Side-chain swaps in a minibinder against a MerR family regulator

The target is a MerR family transcriptional regulator from Actinomycetes.

Target sequence: MRTGEVAALAGVNVQTLRYYERRGLIAEPVRGPGGHRDYPGDTVSLLGLIKTAQGLGFTLDEVAGLLGAARRGRPGDRLRERVVAKLAEVDRRLAELAAVRETLARLVDAECDSLTDCTRPDCPLSAAP

Starting binder sequence: SKLSKKQKRRLLRKLERIVDRRVKKFFKANPKIAKIKGRERDLRMMAFVLAEDIADGKISRKKSKKVVSEQFGRQPAMKAAALNIVDAMFAA

All structures and binding effects described here are computed estimates, which only experiments could confirm.

What does E70F, in the binder's fourth helix, do to the starting design? It is predicted to be tolerated, with no real gain, so the start remains the incumbent, the best design so far. Glutamate hydrogen-bonds to target N13, whereas phenylalanine only grazes target T16, Y20, K51 and Q54. Binder R41 also stops resting against target R23. Neither lost contact appears essential.

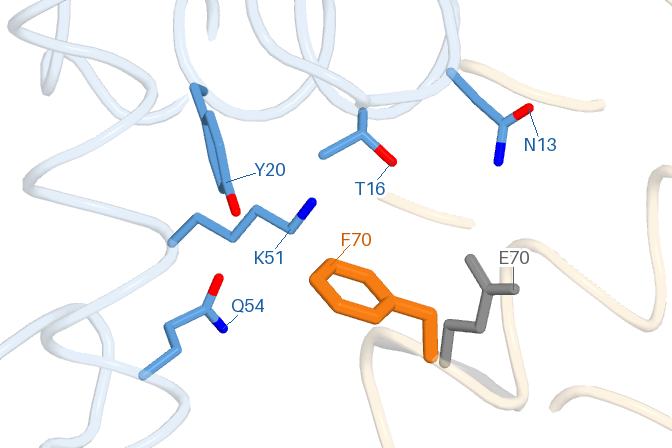
Binder swap E70F, with the old side chain gray, the new one orange, and target N13, T16, Y20, K51 and Q54 blue. In every panel, a dashed line is a polar contact in that particular model; the description keeps to bonds found in a majority of the models.

How does D53H, in the binder's third helix, fare? This variant is expected to be a much weaker binder. Aspartate hydrogen-bonds to target Q15 and forms a salt bridge with target R18. The variant cannot be placed reliably, but a bulkier, mostly neutral histidine would presumably forfeit that charge pairing.

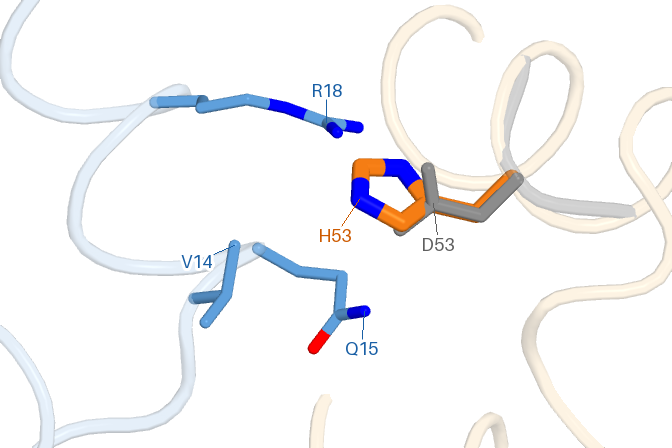
Binder swap D53H, overlaid on the incumbent's pose, with target Q15 and R18.

What follows from V49W, in the same helix? The swap is predicted to be severely damaging. Valine nestles among target Q15, R18, Y19 and R22, along the face of a helix. No dependable complex emerges with tryptophan, whose large ring probably cannot fit that space.

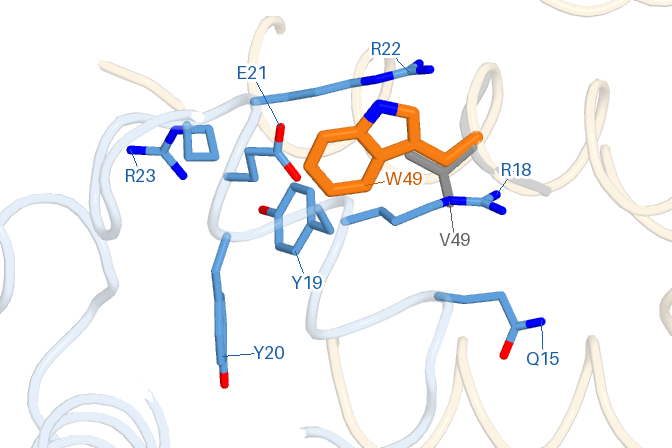
Binder swap V49W, overlaid on the incumbent's pose, with target Q15, R18, Y19 and R22.

What about D42S, earlier in the binder's third helix? A weaker binder is expected, and the incumbent stays. Aspartate makes a salt bridge with target R23, which neutral serine cannot do. That is the likely cost, although the variant's position on the target is uncertain.

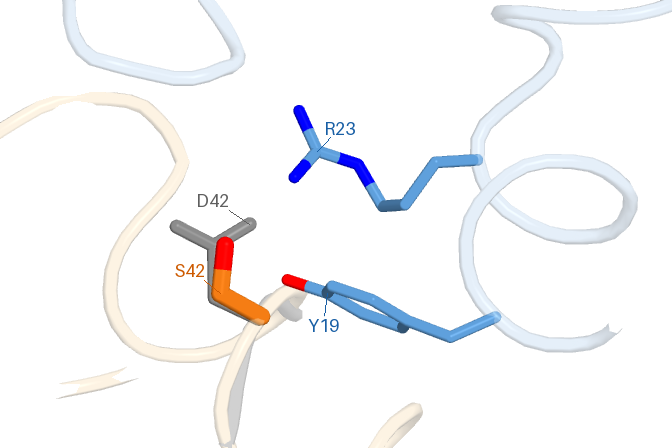
Binder swap D42S, overlaid on the incumbent's pose, with target Y19 and R23.

How does the binder respond to D53E? This step is predicted to be highly damaging, and it yields no trustworthy structure. Glutamate keeps the charge but adds a carbon. Taken with the histidine result, this suggests that the bonds to target Q15 and R18 depend on aspartate's short reach as well as its charge.

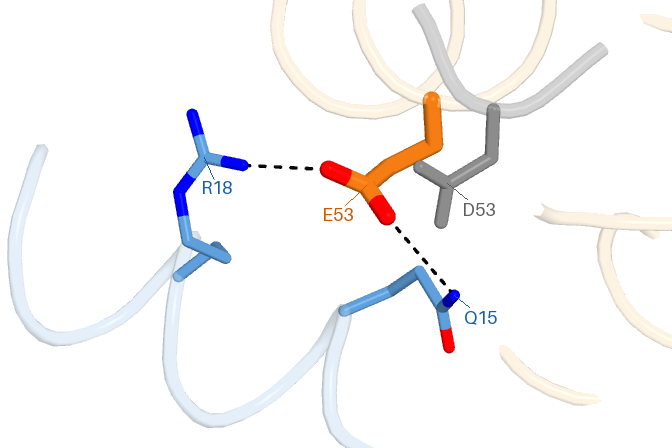
Binder swap D53E beside target Q15 and R18.

What happens with V49E in the binder? The result is expected to be a far weaker binder. Target R18 and R22 might seem to invite an acid, but valine lies against them and target Y19 as a nonpolar plug. Burying a charge there is plausibly costly, though the variant's own contacts remain unresolved.

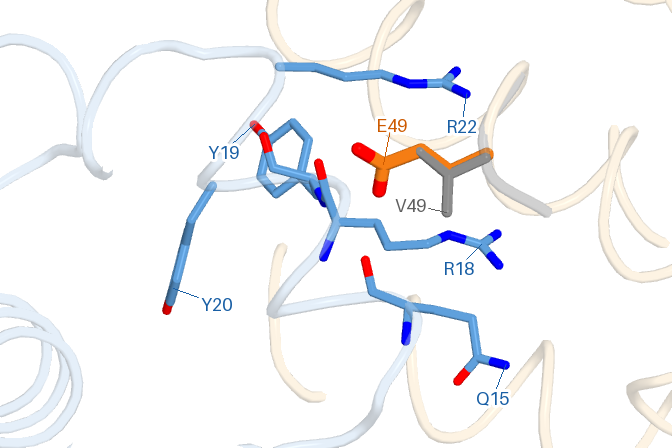
Binder swap V49E, overlaid on the incumbent's pose, with target Q15, R18, Y19 and R22.

What does Q71E do in the binder's fourth helix? It is predicted to be advantageous, and the variant becomes the incumbent. Glutamine rests against target Y19. Glutamate keeps that contact and adds a hydrogen bond to target Y20. A carboxylate is a good acceptor for a tyrosine hydroxyl, which may explain the gain.

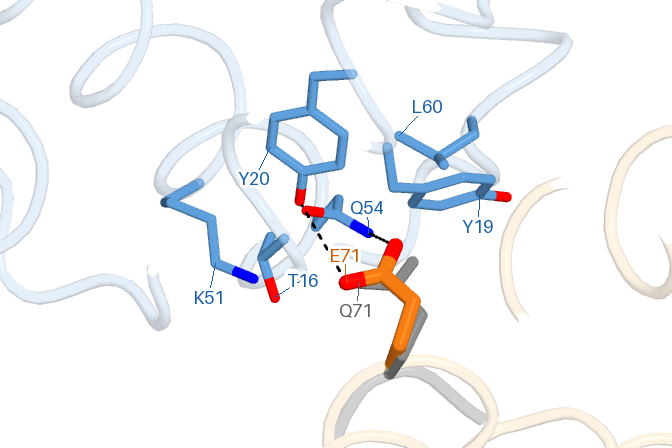
Binder swap Q71E with target Y19, Y20, K51 and Q54.

How does I59Q, in the loop between the binder's third and fourth helices, compare with this incumbent? It is expected to be a much weaker binder. Isoleucine leans on target Q15, and the variant finds no convincing placement. Polar, flexible glutamine may be a poor substitute for a branched nonpolar support.

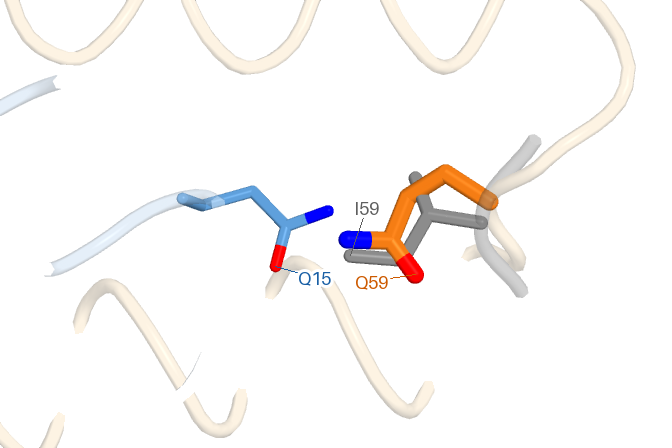
Binder swap I59Q next to target Q15.

And I59M, at the same position? Methionine is predicted to be damaging, though less so than glutamine. It still touches target Q15, but binder K63 loses its hydrogen bond to target N13. Nonpolar character thus seems insufficient, and isoleucine's shape may help position its neighbors.

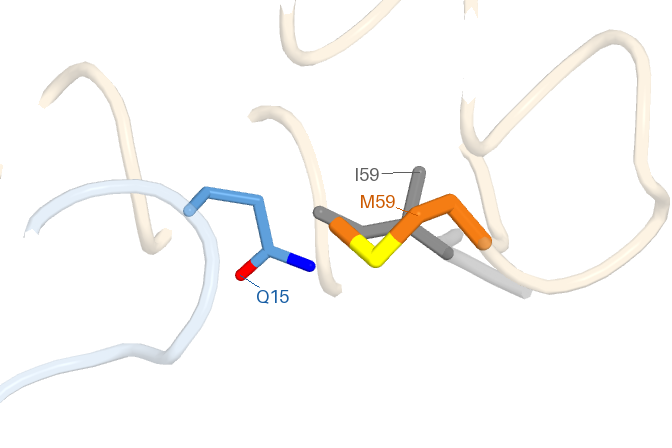
Binder swap I59M next to target Q15.

What comes of E70K in the binder? The swap is predicted to be very damaging, with no reliable arrangement of the complex. Losing glutamate's hydrogen bond to target N13 cannot be the whole reason, since phenylalanine loses it too. The added positive charge may be at fault, but the contacts do not establish this.

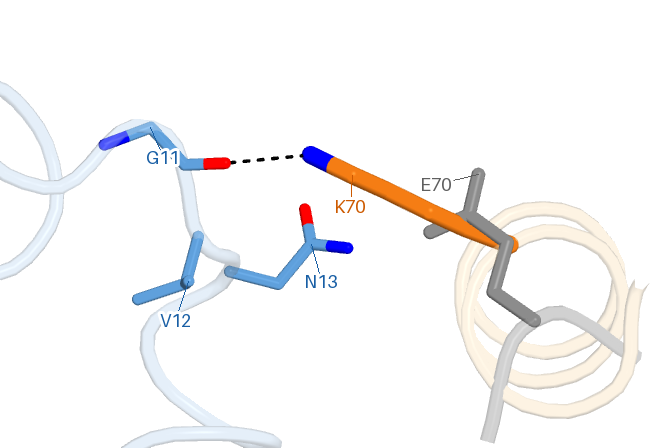
Binder swap E70K with target G11, V12 and N13.

Where does E52W, in the binder's third helix, lead? A far weaker binder is expected. Glutamate forms salt bridges with target R18 and R22. The variant's geometry is unclear, but tryptophan adds bulk and cannot balance either charge, which probably accounts for the drop.

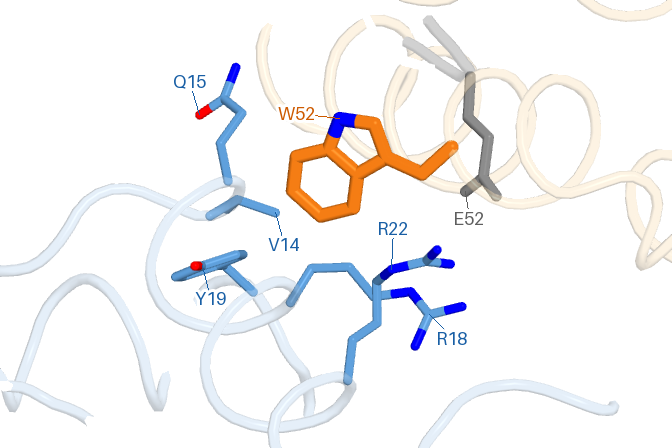
Binder swap E52W with target Q15, R18, Y19 and R22.

What if the binder takes E71M? This step is predicted to be damaging, so glutamate stays. Methionine preserves the contact with target Y19 but gives up the hydrogen bond to target Y20. The position apparently rewards a polar partner for the target beyond simple packing.

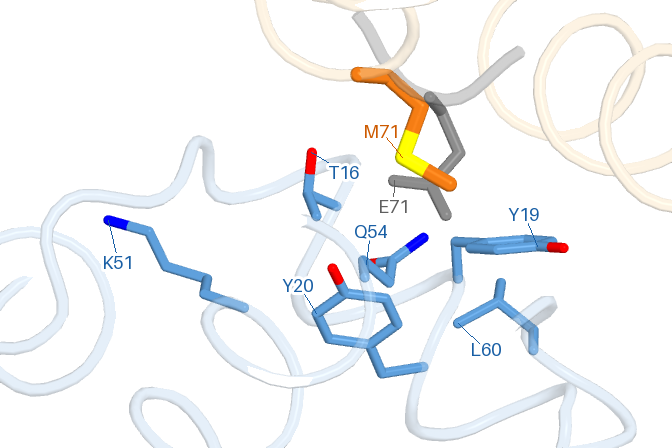
Binder swap E71M with target Y19, Y20, K51 and Q54.

How does L50T, in the binder's third helix, turn out? It is expected to be a much weaker binder, and its placement is unresolved. Leucine sits against target Q15. Threonine is shorter, more polar and less suited to a helix, so it may compromise the contact, the fold or both.

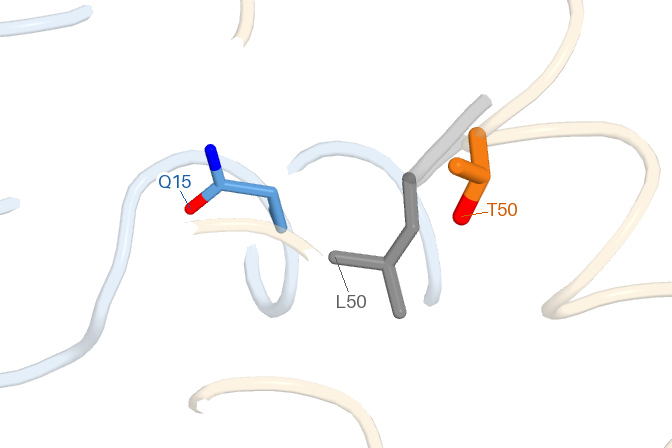
Binder swap L50T beside target Q15.

What is the effect of R39F, early in the binder's third helix? The variant is expected to be a stronger binder and takes over as incumbent, carrying R39F+Q71E. Arginine only brushes T59 in a target loop, whereas phenylalanine settles against it. Elsewhere, binder K37 gains a salt bridge with target D61, binder D42 meets target L60, and binder R74 lies against target Q54. The flat nonpolar ring may let this side of the interface close more snugly.

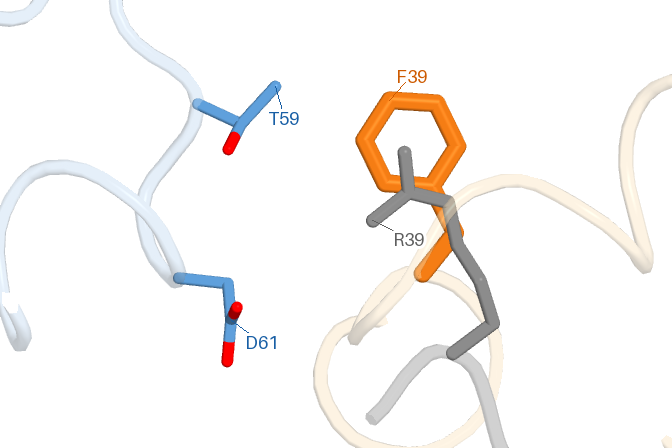
Binder swap R39F with target T59 and D61.

What does D42S do now that the binder carries R39F+Q71E? Again it is predicted to be damaging. Aspartate pairs with target R23 and touches target L60. Serine instead hydrogen-bonds to target Y19 and R23 and rests against that tyrosine, while binder K37 loses its salt bridge with target D61. The new hydrogen bonds seem not to repay the lost charge pairs.

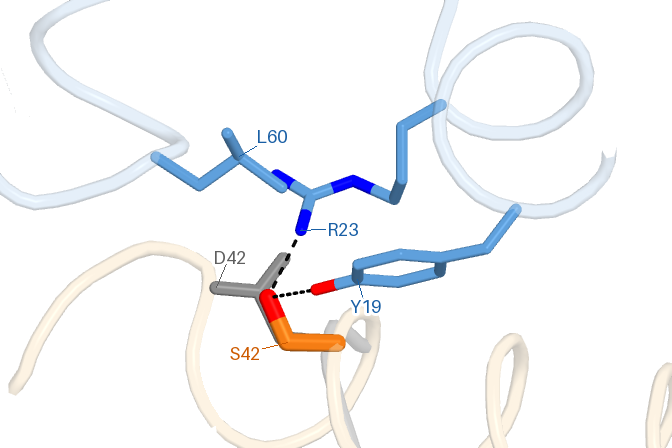
Binder swap D42S with target Y19, R23 and L60.

How does E71Q play out in the binder? A weaker binder is expected. In the incumbent, glutamate touches target Y19 and Y20, hydrogen-bonds to target Y20 and Q54, and forms a salt bridge with target K51. Glutamine retains only the Y19 contact, and binder R74 no longer lies against target Q54. Since the two side chains are similar in size, charge is the likely difference, which also fits the methionine result.

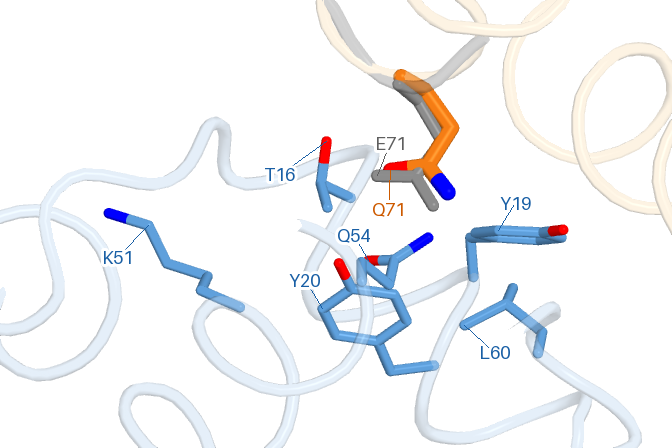
Binder swap E71Q with target Y19, Y20, K51 and Q54.

What results from R41E, in the binder's third helix? The swap is predicted to be advantageous and joins the incumbent. Arginine forms a salt bridge with target D61, but it also presses its positive charge close to target R23. Glutamate gives up the D61 bridge, stays against R23 and pairs with it. Relief of repulsion, perhaps helped by the new attraction, appears to outweigh the loss.

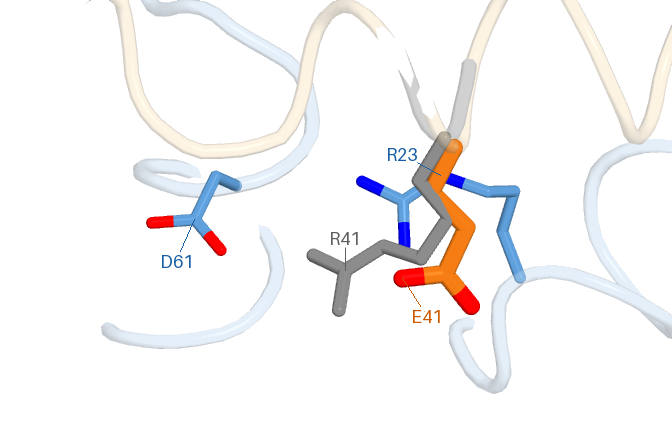
Binder swap R41E with target R23 and D61.

How does the binder fare with D42W? Tryptophan is predicted to be severely damaging, and no credible complex is obtained. It removes the acid that pairs with target R23 and may also crowd the space by target L60. That double cost would explain why it does worse than serine.

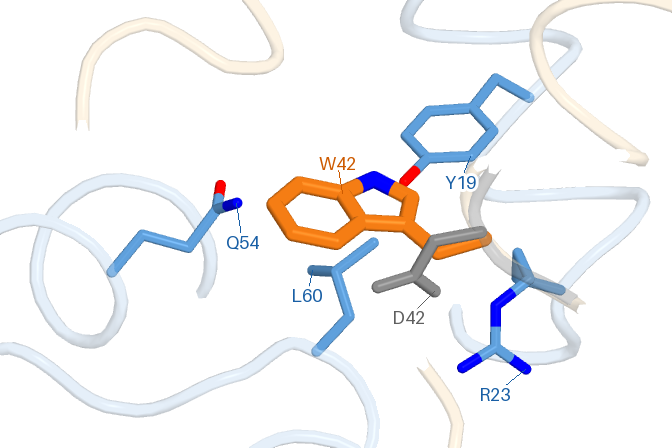
Binder swap D42W, overlaid on the incumbent's pose, with target Y19, R23, Q54 and L60.

What about K37N, in the loop before the binder's third helix? It is predicted to be tolerated but no better, so the incumbent keeps lysine. Here lysine rests against target D61, while asparagine only skims target T59 and D61. Binder E41 loses its salt bridge with target R23, and binder R74 its packing against target Q54. The unchanged outcome hints that R41E helps mainly by removing repulsion.

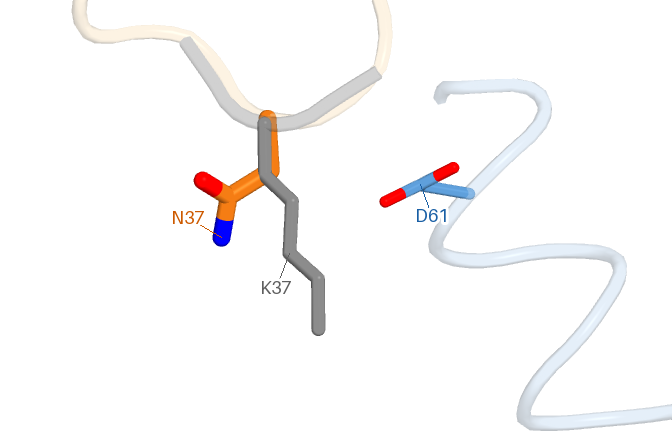
Binder swap K37N near target D61.

The best design overall carries R39F+R41E+Q71E. It is expected to be a much stronger binder than the start, and its interface is modelled with confidence.

Final binder sequence: SKLSKKQKRRLLRKLERIVDRRVKKFFKANPKIAKIKGFEEDLRMMAFVLAEDIADGKISRKKSKKVVSEEFGRQPAMKAAALNIVDAMFAA

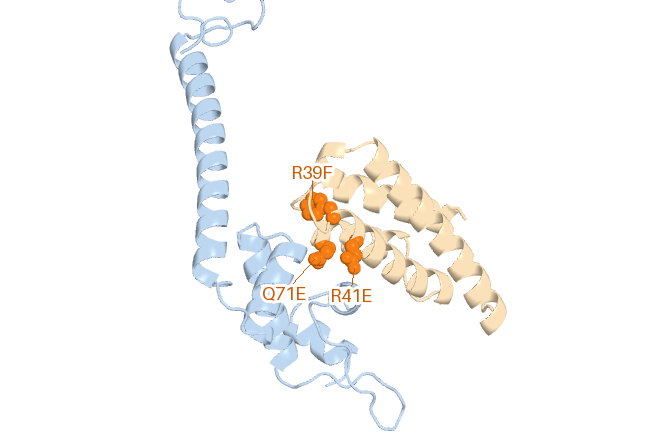
The whole final complex, with the target pale blue, the binder pale orange and the side chains of R39F+R41E+Q71E as orange spheres.

What, then, does this target want from a binder? The predictions favor a nonpolar center bordered by acids. At the center, binder M45, M46, V49, L50 and I59 cover the target helix bearing Q15 and Y19. Compact valine is preferred at binder position 49, leucine at 50 and isoleucine at 59, while the two methionines are untested. Toward the edge, binder F39 offers an aromatic face to target T59.

Among the acids, the predictions favor binder E41 and D42 beside target R23, binder E52 between target R18 and R22, the short binder D53 at target Q15 and R18, and binder E71 reaching target Y20, K51 and Q54. Binder positions 37 and 70 allow some freedom, accepting asparagine and phenylalanine respectively. In the binder, the predictions argue against bulk or charge at 49, polar replacements at 50 or 59, a longer acid at 53, positive charge at 41 or 70, and loss of the acids at 42, 52, 53 or 71.